The site on this FkbM family methyltransferase from an Actinomycetes bacterium poses a mixed chemical problem. Acidic residues and arginines lie beside small hydrophobic patches and exposed loop backbone, so a binder must accommodate both charges while finding something to grip.

Target sequence: MHRLPPALAAAATPRILELLGDGPGRVLELGFAGIHARPLELAGWEVVVVEPDPVRVEQARQRGAQVVDRPEDRFDAVVAPAGAGLEGIEAARAIIVARDGSVHERR

Starting nanobody (VHH): QVQLQESGGGLVQAGGSLRLSCAASGNTSNLYVMGWYRQAPGKEREFVAAINHKGGTKYADSVKGRFTISRDNAKNTVYLQMNSLKPEDTAVYYCASRTYGYWGQGTQVTVSS

Predicted starting complex, target first:
């Protein structure tokens, strides 16, 4: 999985929030090491984090995120980097962060 | 650590009303979303309603228009007003903050026909 530099990933947060709106609901953050978890919680969402890189799992936990290995629930939305494999993830909406940091909702 | 305690369950006739309460104690500063879930005998636990710190709410389709979730942040308490109760609403009702894995012990609601 190709990851954005942390500063570029964090810069995407305002656009993610703009597209998602306010909760409540459940959001899966995939591959961002929990960078978006607290902003999403403050916007009123319940956030579950999946982080494929074991080193970054600890970073996500230090940010206070609930990290799981394999999500077993349906989600209202997933937030993921472009090119991430979403197989086996059930989400009503998908918010994609491209390699250049731009953000769009995939239909 | 957070403790969640439900109350207000009981036996009620179909068409009746009950109000459930969920009191939260302990380190409650991060309980932005609270919810109600229920489990009937032989069934999996299912979502009923949720409320966030901004007052946003979400309901399962089966309870929309009949149940209302609310919260009193000064009391750290979340409520579920259940109107027009049906026998199908019979279940143990749980208060929860799912993100952090906090669940109450549950309160029984029994709706007789």
């Amino acid at each position: 999985m190709h990851r954005l530099p942390p500063a570029l990933a964090a810069a995407a947060t305002p656009r993610i929030l703009e597209l998602l709106g306010d909760g409540p609901g459940r959001v899966l953050e995939l591959g961002f090491a929990g960078i978006h978890a607290r902003p999403l919680e403050l916007a009123g969402w319940e956030v579950v984090v999946v982080e494929p890189d074991p080193v970054r799992v600890e970073q996500a936990r230090q940010r206070g995120a609930q990290v799981v290995d394999r999500p077993e629930d349906r989600f209202d939305a997933v937030v993921a980097p472009a090119g991430a494999g979403l197989e086996g993830i059930e989400a009503a909406r998908a918010i994609i962060v491209a390699r250049d940091g731009s953000v769009h909702e995939r239909r | 650590q957070v403790q969640l305690q439900e109350s207000g369950g009981g036996l009620v006739q179909a068409g009746g009303s009950l109000r459930l309460s969920c009191a939260a104690s302990g380190n409650t500063s991060n309980l932005y979303v609270m919810g109600w879930y229920r489990q009937a005998p032989g069934k999996e636990r299912e979502f009923v309603a949720a409320i966030n710190h901004k007052g946003g709410t979400k309901y399962a389709d089966s309870v929309k228009g009949r149940f209302t979730i609310s919260r009193d942040n000064a009391k750290n308490t979340v409520y579920l007003q259940m109107n027009s109760l049906k026998p199908e609403d019979t279940a143990v009702y749980y208060c929860a903050s799912r993100t952090y894995g906090y669940w109450g012990q549950g309160t029984q609601v029994t709706v007789s026909s």

All structures and outcomes here come from computational prediction, with no laboratory measurement. Numbering runs sequentially along each chain rather than by an antibody scheme. Each candidate mutates the nanobody and is compared with the parent sequence, the best design so far.

## Candidate 1: Tyr100Asp

Owing to Tyr100Asp, the modelled complex weakens sharply. In CDR3, Tyr100 hydrogen-bonds to target Glu41; with aspartate, no reliable binding arrangement emerges. Losing the ring and placing an acid near another acid are both plausible causes.

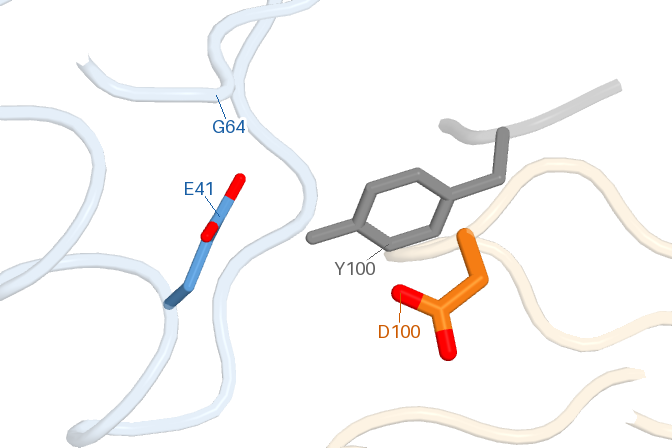
Tyr100Asp near target Glu41 and Gly64, with the old side chain gray, the new one orange and target residues blue. Throughout, dashed lines are the polar contacts of just the one model drawn; only those that persist from model to model count as bonds in the text.

## Candidate 2: Tyr32Trp

With Tyr32Trp in place, predicted binding falls. Tyr32 in CDR1 rests against target Glu41 and Leu42. Tryptophan keeps both and reaches Arg38, but binder Val33 loses target Trp45. The larger ring may displace its neighbor.

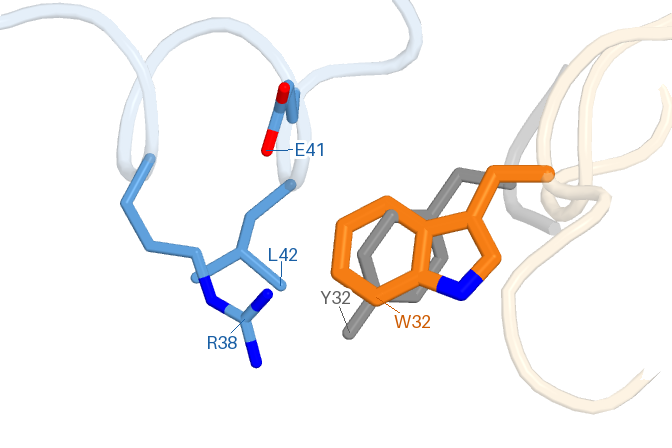
Tyr32Trp beside target Arg38, Glu41 and Leu42.

## Candidate 3: Val33Ile

The Val33Ile variant is predicted to bind far less strongly than the parent sequence. Val33 in CDR1 nestles against target Gly44, Trp45 and Glu46, whereas the isoleucine variant cannot be placed with confidence. Even one extra carbon may be too much here.

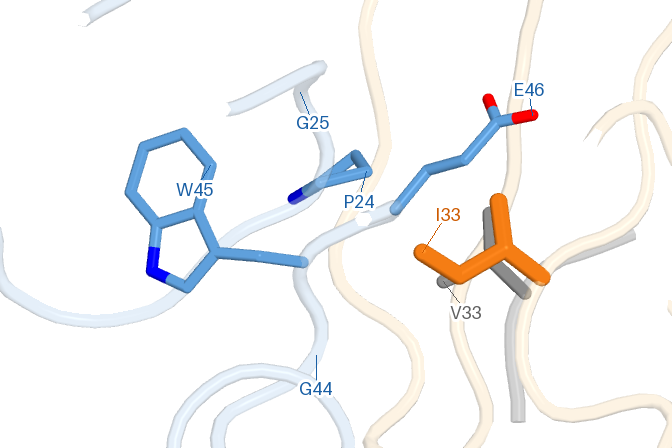
Val33Ile with target Gly44, Trp45 and Glu46.

## Candidate 4: Tyr32Ala

Owing to Tyr32Ala, the computed complex weakens. Alanine gives up tyrosine's contacts with target Glu41 and Leu42, and binder Val33 again loses target Trp45. A methyl group seems too short to reach this helix.

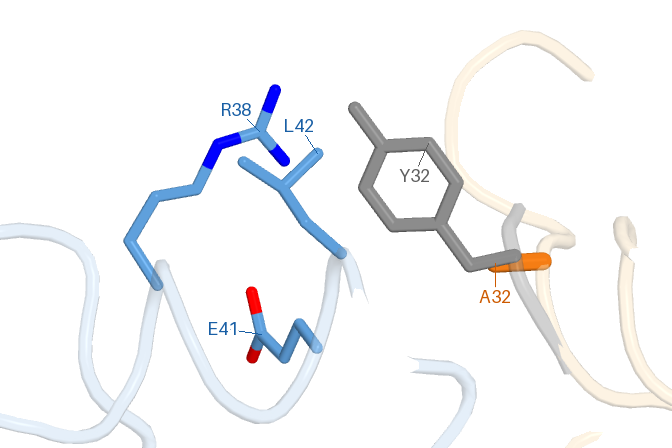
Tyr32Ala with target Arg38, Glu41 and Leu42.

## Candidate 5: Lys58Asn

With Lys58Asn in place, predicted binding rises, and this becomes the parent sequence. Lys58 in CDR2 forms a salt bridge with target Asp76, while asparagine only grazes Pro24, Gly25 and Arg26.

The pose shifts. Binder Asn30 gains packing and a hydrogen bond with target Arg38, and framework Tyr37 hydrogen-bonds to target Arg26. Binder Ala50 and Asn52 leave target Pro24, and Val33 leaves target Trp45. The benefit probably comes from this reseating, which appears to outweigh the lost salt bridge.

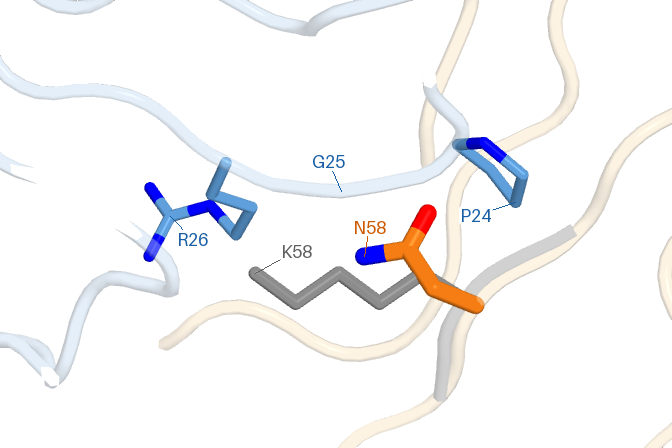
Lys58Asn near target Pro24, Gly25 and Arg26, with the old binder laid onto the new pose.

## Candidate 6: Gly101Gln

The Gly101Gln variant is expected to bind much more weakly than the parent sequence. Gly101 in CDR3 only brushes target Gln66, and glutamine leaves the pose uncertain. So light a contact does not explain the loss.

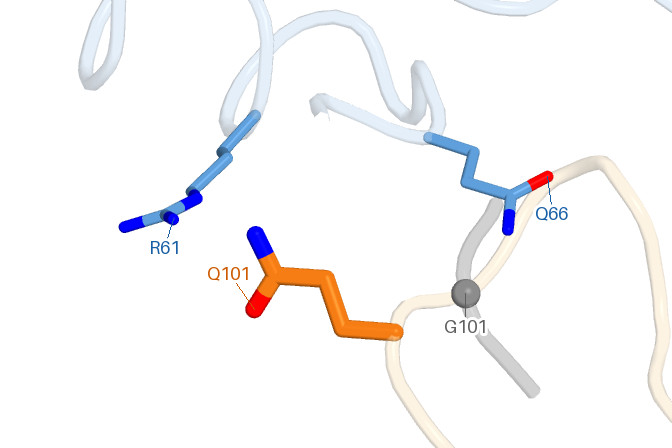
Gly101Gln near target Arg61 and Gln66.

## Candidate 7: Gly56Leu and Asn58Asp

Owing to Gly56Leu and Asn58Asp together, the predicted complex weakens greatly. Both CDR2 positions skim target Pro24 in the parent, with Asn58 also near Gly25 and Arg26. The variant finds no dependable pose. Added bulk or added charge could be responsible.

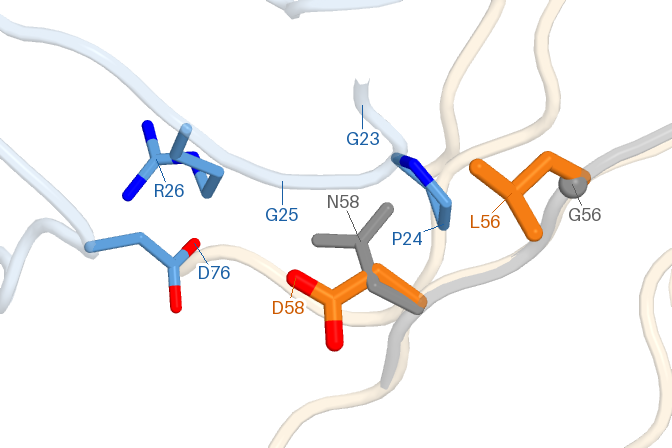
Gly56Leu and Asn58Asp laid onto the parent's pose, near target Pro24, Gly25, Arg26 and Asp76.

## Candidate 8: His53Gln

With His53Gln in place, computed binding falls steeply. His53 in CDR2 lies against target Leu42 and hydrogen-bonds to its backbone, while glutamine holds no lasting contact. Binder Asn30, Tyr32 and Tyr37 also lose contacts, with target Arg38, Glu41 and Arg26 respectively. The ring may anchor the pose in a way a flexible amide cannot.

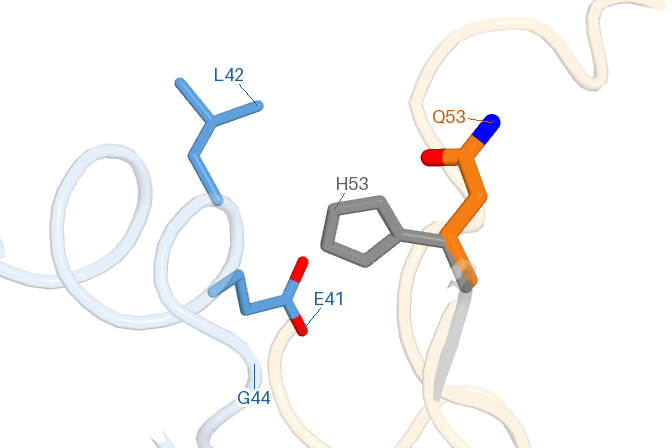
His53Gln beside target Glu41, Leu42 and Gly44.

## Candidate 9: Val33Tyr and Lys54Arg

The variant carrying Val33Tyr and Lys54Arg is predicted to bind far less strongly than the parent sequence. In the parent, Val33 touches target Glu41 and Glu46, and CDR2 Lys54 pairs with target Asp22. The variant has no trustworthy placement. Arginine keeps the charge, and crowding at 33 would fit the isoleucine result, but neither mutation is isolated.

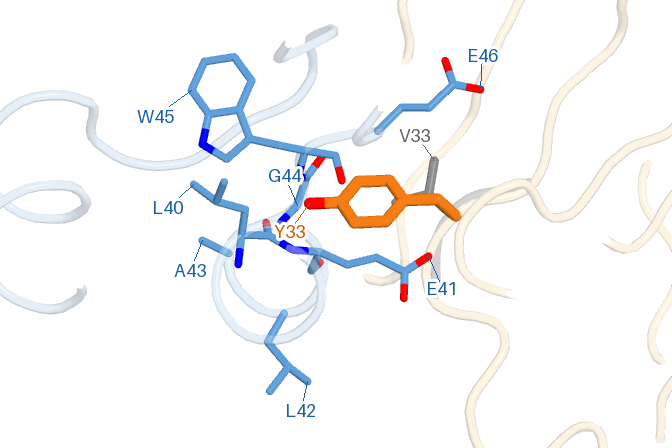
Val33Tyr laid onto the parent's pose, near target Glu41, Gly44, Trp45 and Glu46.

## Candidate 10: Arg98Glu and Gly101Leu

Owing to Arg98Glu and Gly101Leu, the modelled complex weakens severely. Arg98 in CDR3 lies against target Glu46 and Val48, close to the like charge of Arg26, and Gly101 skims target Gln66. The variant settles into no convincing pose. Glutamate could relieve one repulsion while creating another with Glu46, but the simultaneous loss of glycine obscures its effect.

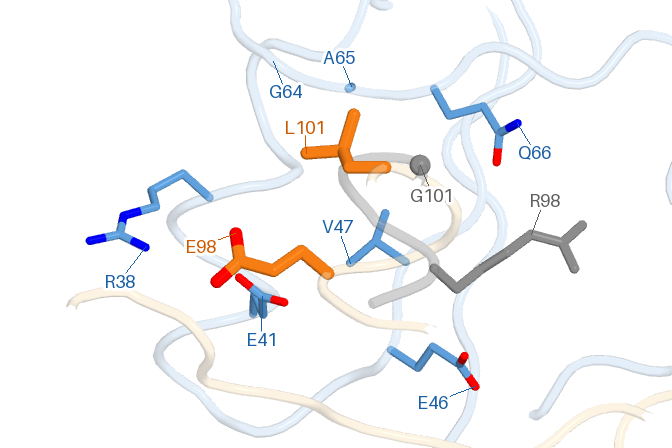
Arg98Glu and Gly101Leu laid onto the parent's pose, near target Glu46, Val47 and Gln66.

## Candidate 11: Asn52Pro

With Asn52Pro in place, predicted binding drops heavily. Asn52 in CDR2 sits against target Gly44 and hydrogen-bonds to its backbone; with proline, the arrangement is unresolved. Proline cannot donate a hydrogen bond and may also distort the loop.

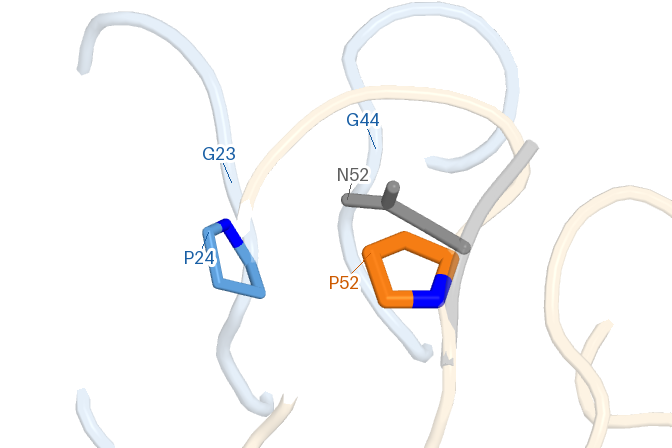
Asn52Pro laid onto the parent's pose, near target Gly23, Pro24 and Gly44.

## Candidate 12: Gly101Ala

The Gly101Ala variant is computed to bind far more weakly than the parent sequence. Glycine's faint contact with target Gln66 gives way to an uncertain pose. Since a methyl group is as poorly tolerated as glutamine, this position may lack room or need a backbone shape that favors glycine.

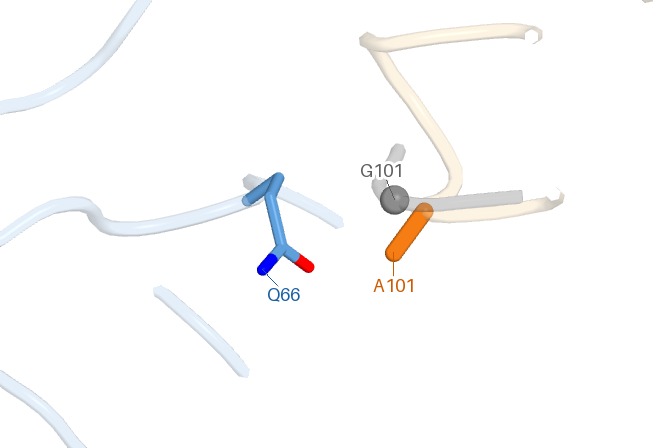
Gly101Ala beside target Gln66.

## Candidate 13: Gly56Arg and Gly101Leu

Owing to Gly56Arg and Gly101Leu, the predicted complex weakens drastically. The parent's glycines lightly touch target Pro24 and Gln66 respectively, and the variant has no reliable pose. Replacing Gly101 could account for this alone, so little is learned about position 56.

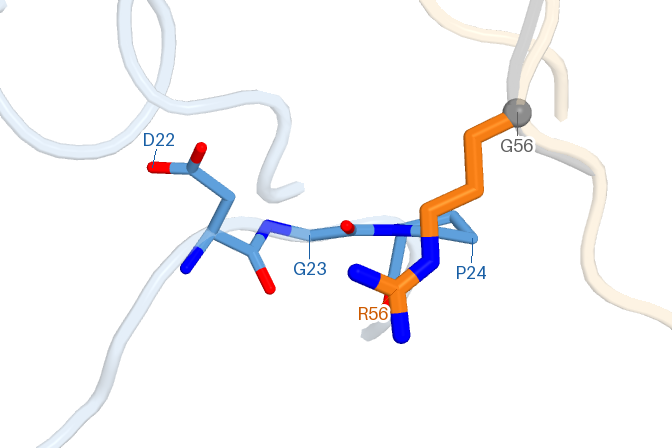
Gly56Arg laid onto the parent's pose, near target Asp22, Gly23 and Pro24.

## Candidate 14: Tyr32Arg and Asn58Ile

With Tyr32Arg and Asn58Ile in place, modelled binding falls. Arg32 keeps target Glu41 and Leu42 and adds a backbone hydrogen bond to Glu41, but loses tyrosine's packing and hydrogen bond with Arg38. Ile58 sits more firmly than asparagine against target Pro24, Gly25 and Arg26.

Binder Val33 gains contacts with target Glu41, Gly44 and Trp45. However, binder Asn30 loses target Arg38, and His53 loses its hydrogen bond to target Leu42. These losses may outweigh the gains, though either mutation could cause them.

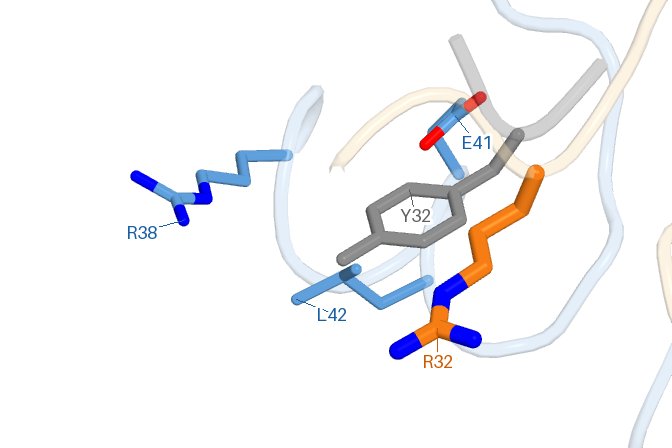
Tyr32Arg with target Arg38, Glu41 and Leu42.

## Candidate 15: Tyr32Leu

The Tyr32Leu variant is predicted to bind more strongly than the parent sequence and replaces it. Leucine retains contact with target Arg38, Glu41 and Leu42 while giving up tyrosine's hydrogen bond to Arg38. A medium aliphatic side chain seems to fit this helix, offering more reach than alanine and less bulk than the aromatic rings.

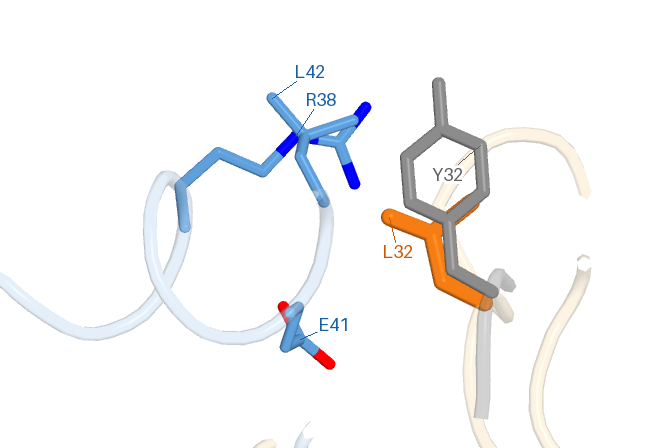
Tyr32Leu against target Arg38, Glu41 and Leu42.

## Candidate 16: Leu32Ile and Tyr100Trp

Owing to Leu32Ile and Tyr100Trp together, the predicted complex strengthens, and both are carried forward. Ile32 keeps target Glu41 and Leu42 but releases Arg38. Trp100 preserves tyrosine's hydrogen bond to target Glu41 and its packing with Glu41 and Gly64, and adds Ala37, Arg38 and Ala65.

Binder Val33 gains contact with target Glu41 as Thr99 loses it. Framework Trp103 gains a hydrogen bond to target Gln66, and binder Asn30 loses one to target Arg38. The broader indole is a plausible contributor, but the credit belongs to the pair.

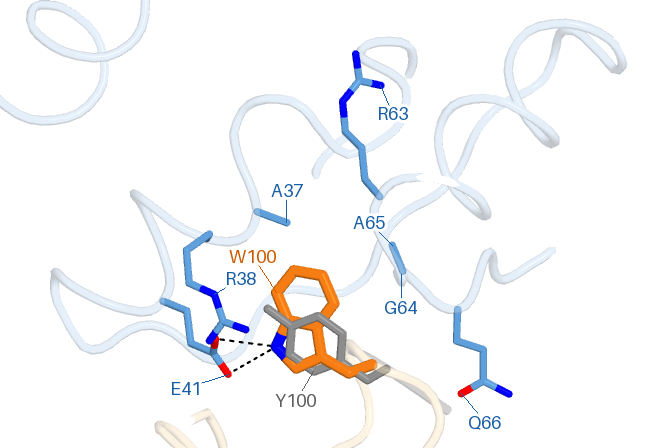
Tyr100Trp among target Ala37, Arg38, Glu41, Gly64 and Ala65.

## Candidate 17: Thr57Trp

With Thr57Trp in place, predicted binding falls. Both side chains at this CDR2 position only graze target Pro24, and binder Val33 gains a backbone hydrogen bond to target Glu41. These contacts do not explain the decline.

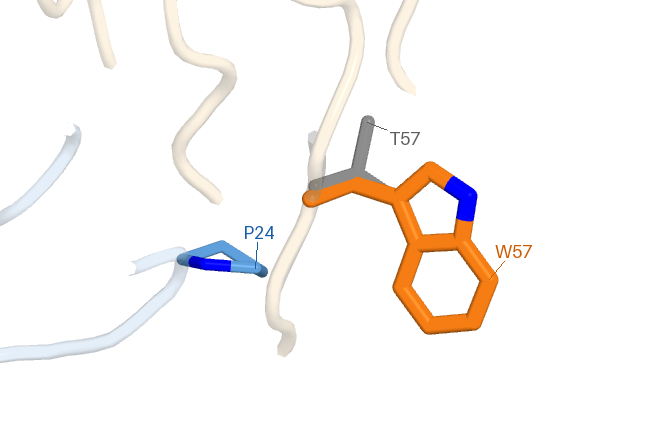
Thr57Trp near target Pro24.

## What the predictions favor

The best design overall is candidate 16, which differs from the start by Tyr32Ile, Lys58Asn and Tyr100Trp. Its interface is confidently modelled, and it is predicted to bind far better than the starting nanobody.

Final sequence: QVQLQESGGGLVQAGGSLRLSCAASGNTSNLIVMGWYRQAPGKEREFVAAINHKGGTNYADSVKGRFTISRDNAKNTVYLQMNSLKPEDTAVYYCASRTWGYWGQGTQVTVSS

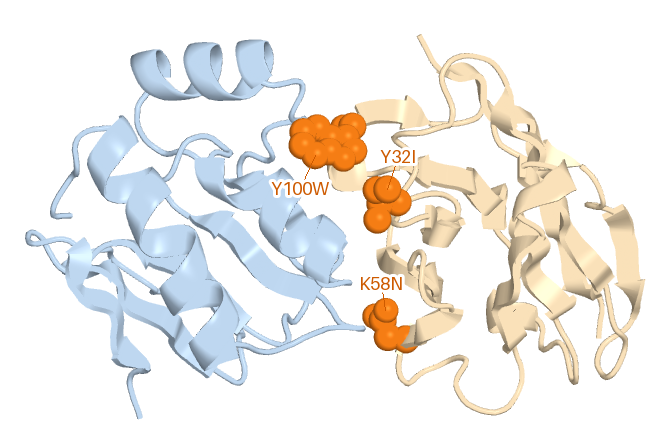
The final complex, with the target pale blue, the binder pale orange and side chains that differ from the start as orange spheres.

The predictions favor close coverage of the target helix bearing Arg38, Glu41 and Leu42. That means a medium aliphatic residue at binder position 32, compact valine at 33, and an aromatic hydrogen-bond donor at 100. Binder His53 and Asn52 supply hydrogen bonds to the backbone of target Leu42 and Gly44. Asparagine is preferred to lysine at 58, beside target Gly25, and glycine is preferred at 101.

Other contacts support the final model but are not tested individually. Binder Arg98 pairs with target Asp73, and Thr99 hydrogen-bonds to the backbone of target Val47 and Gln66. From the framework, Tyr37 bonds to target Arg26 and Glu46, Phe47 rests on target Arg26, and Trp103 bonds to target Gln66. Like charges remain close between binder Arg98 and target Arg26, and between binder Glu44 and target Glu72.

The predictions argue against aspartate at 100, alanine or tryptophan at 32, extra bulk at 33 or 57, replacing Asn52 or His53 with residues that lose their hydrogen bonds, and adding a side chain at 101.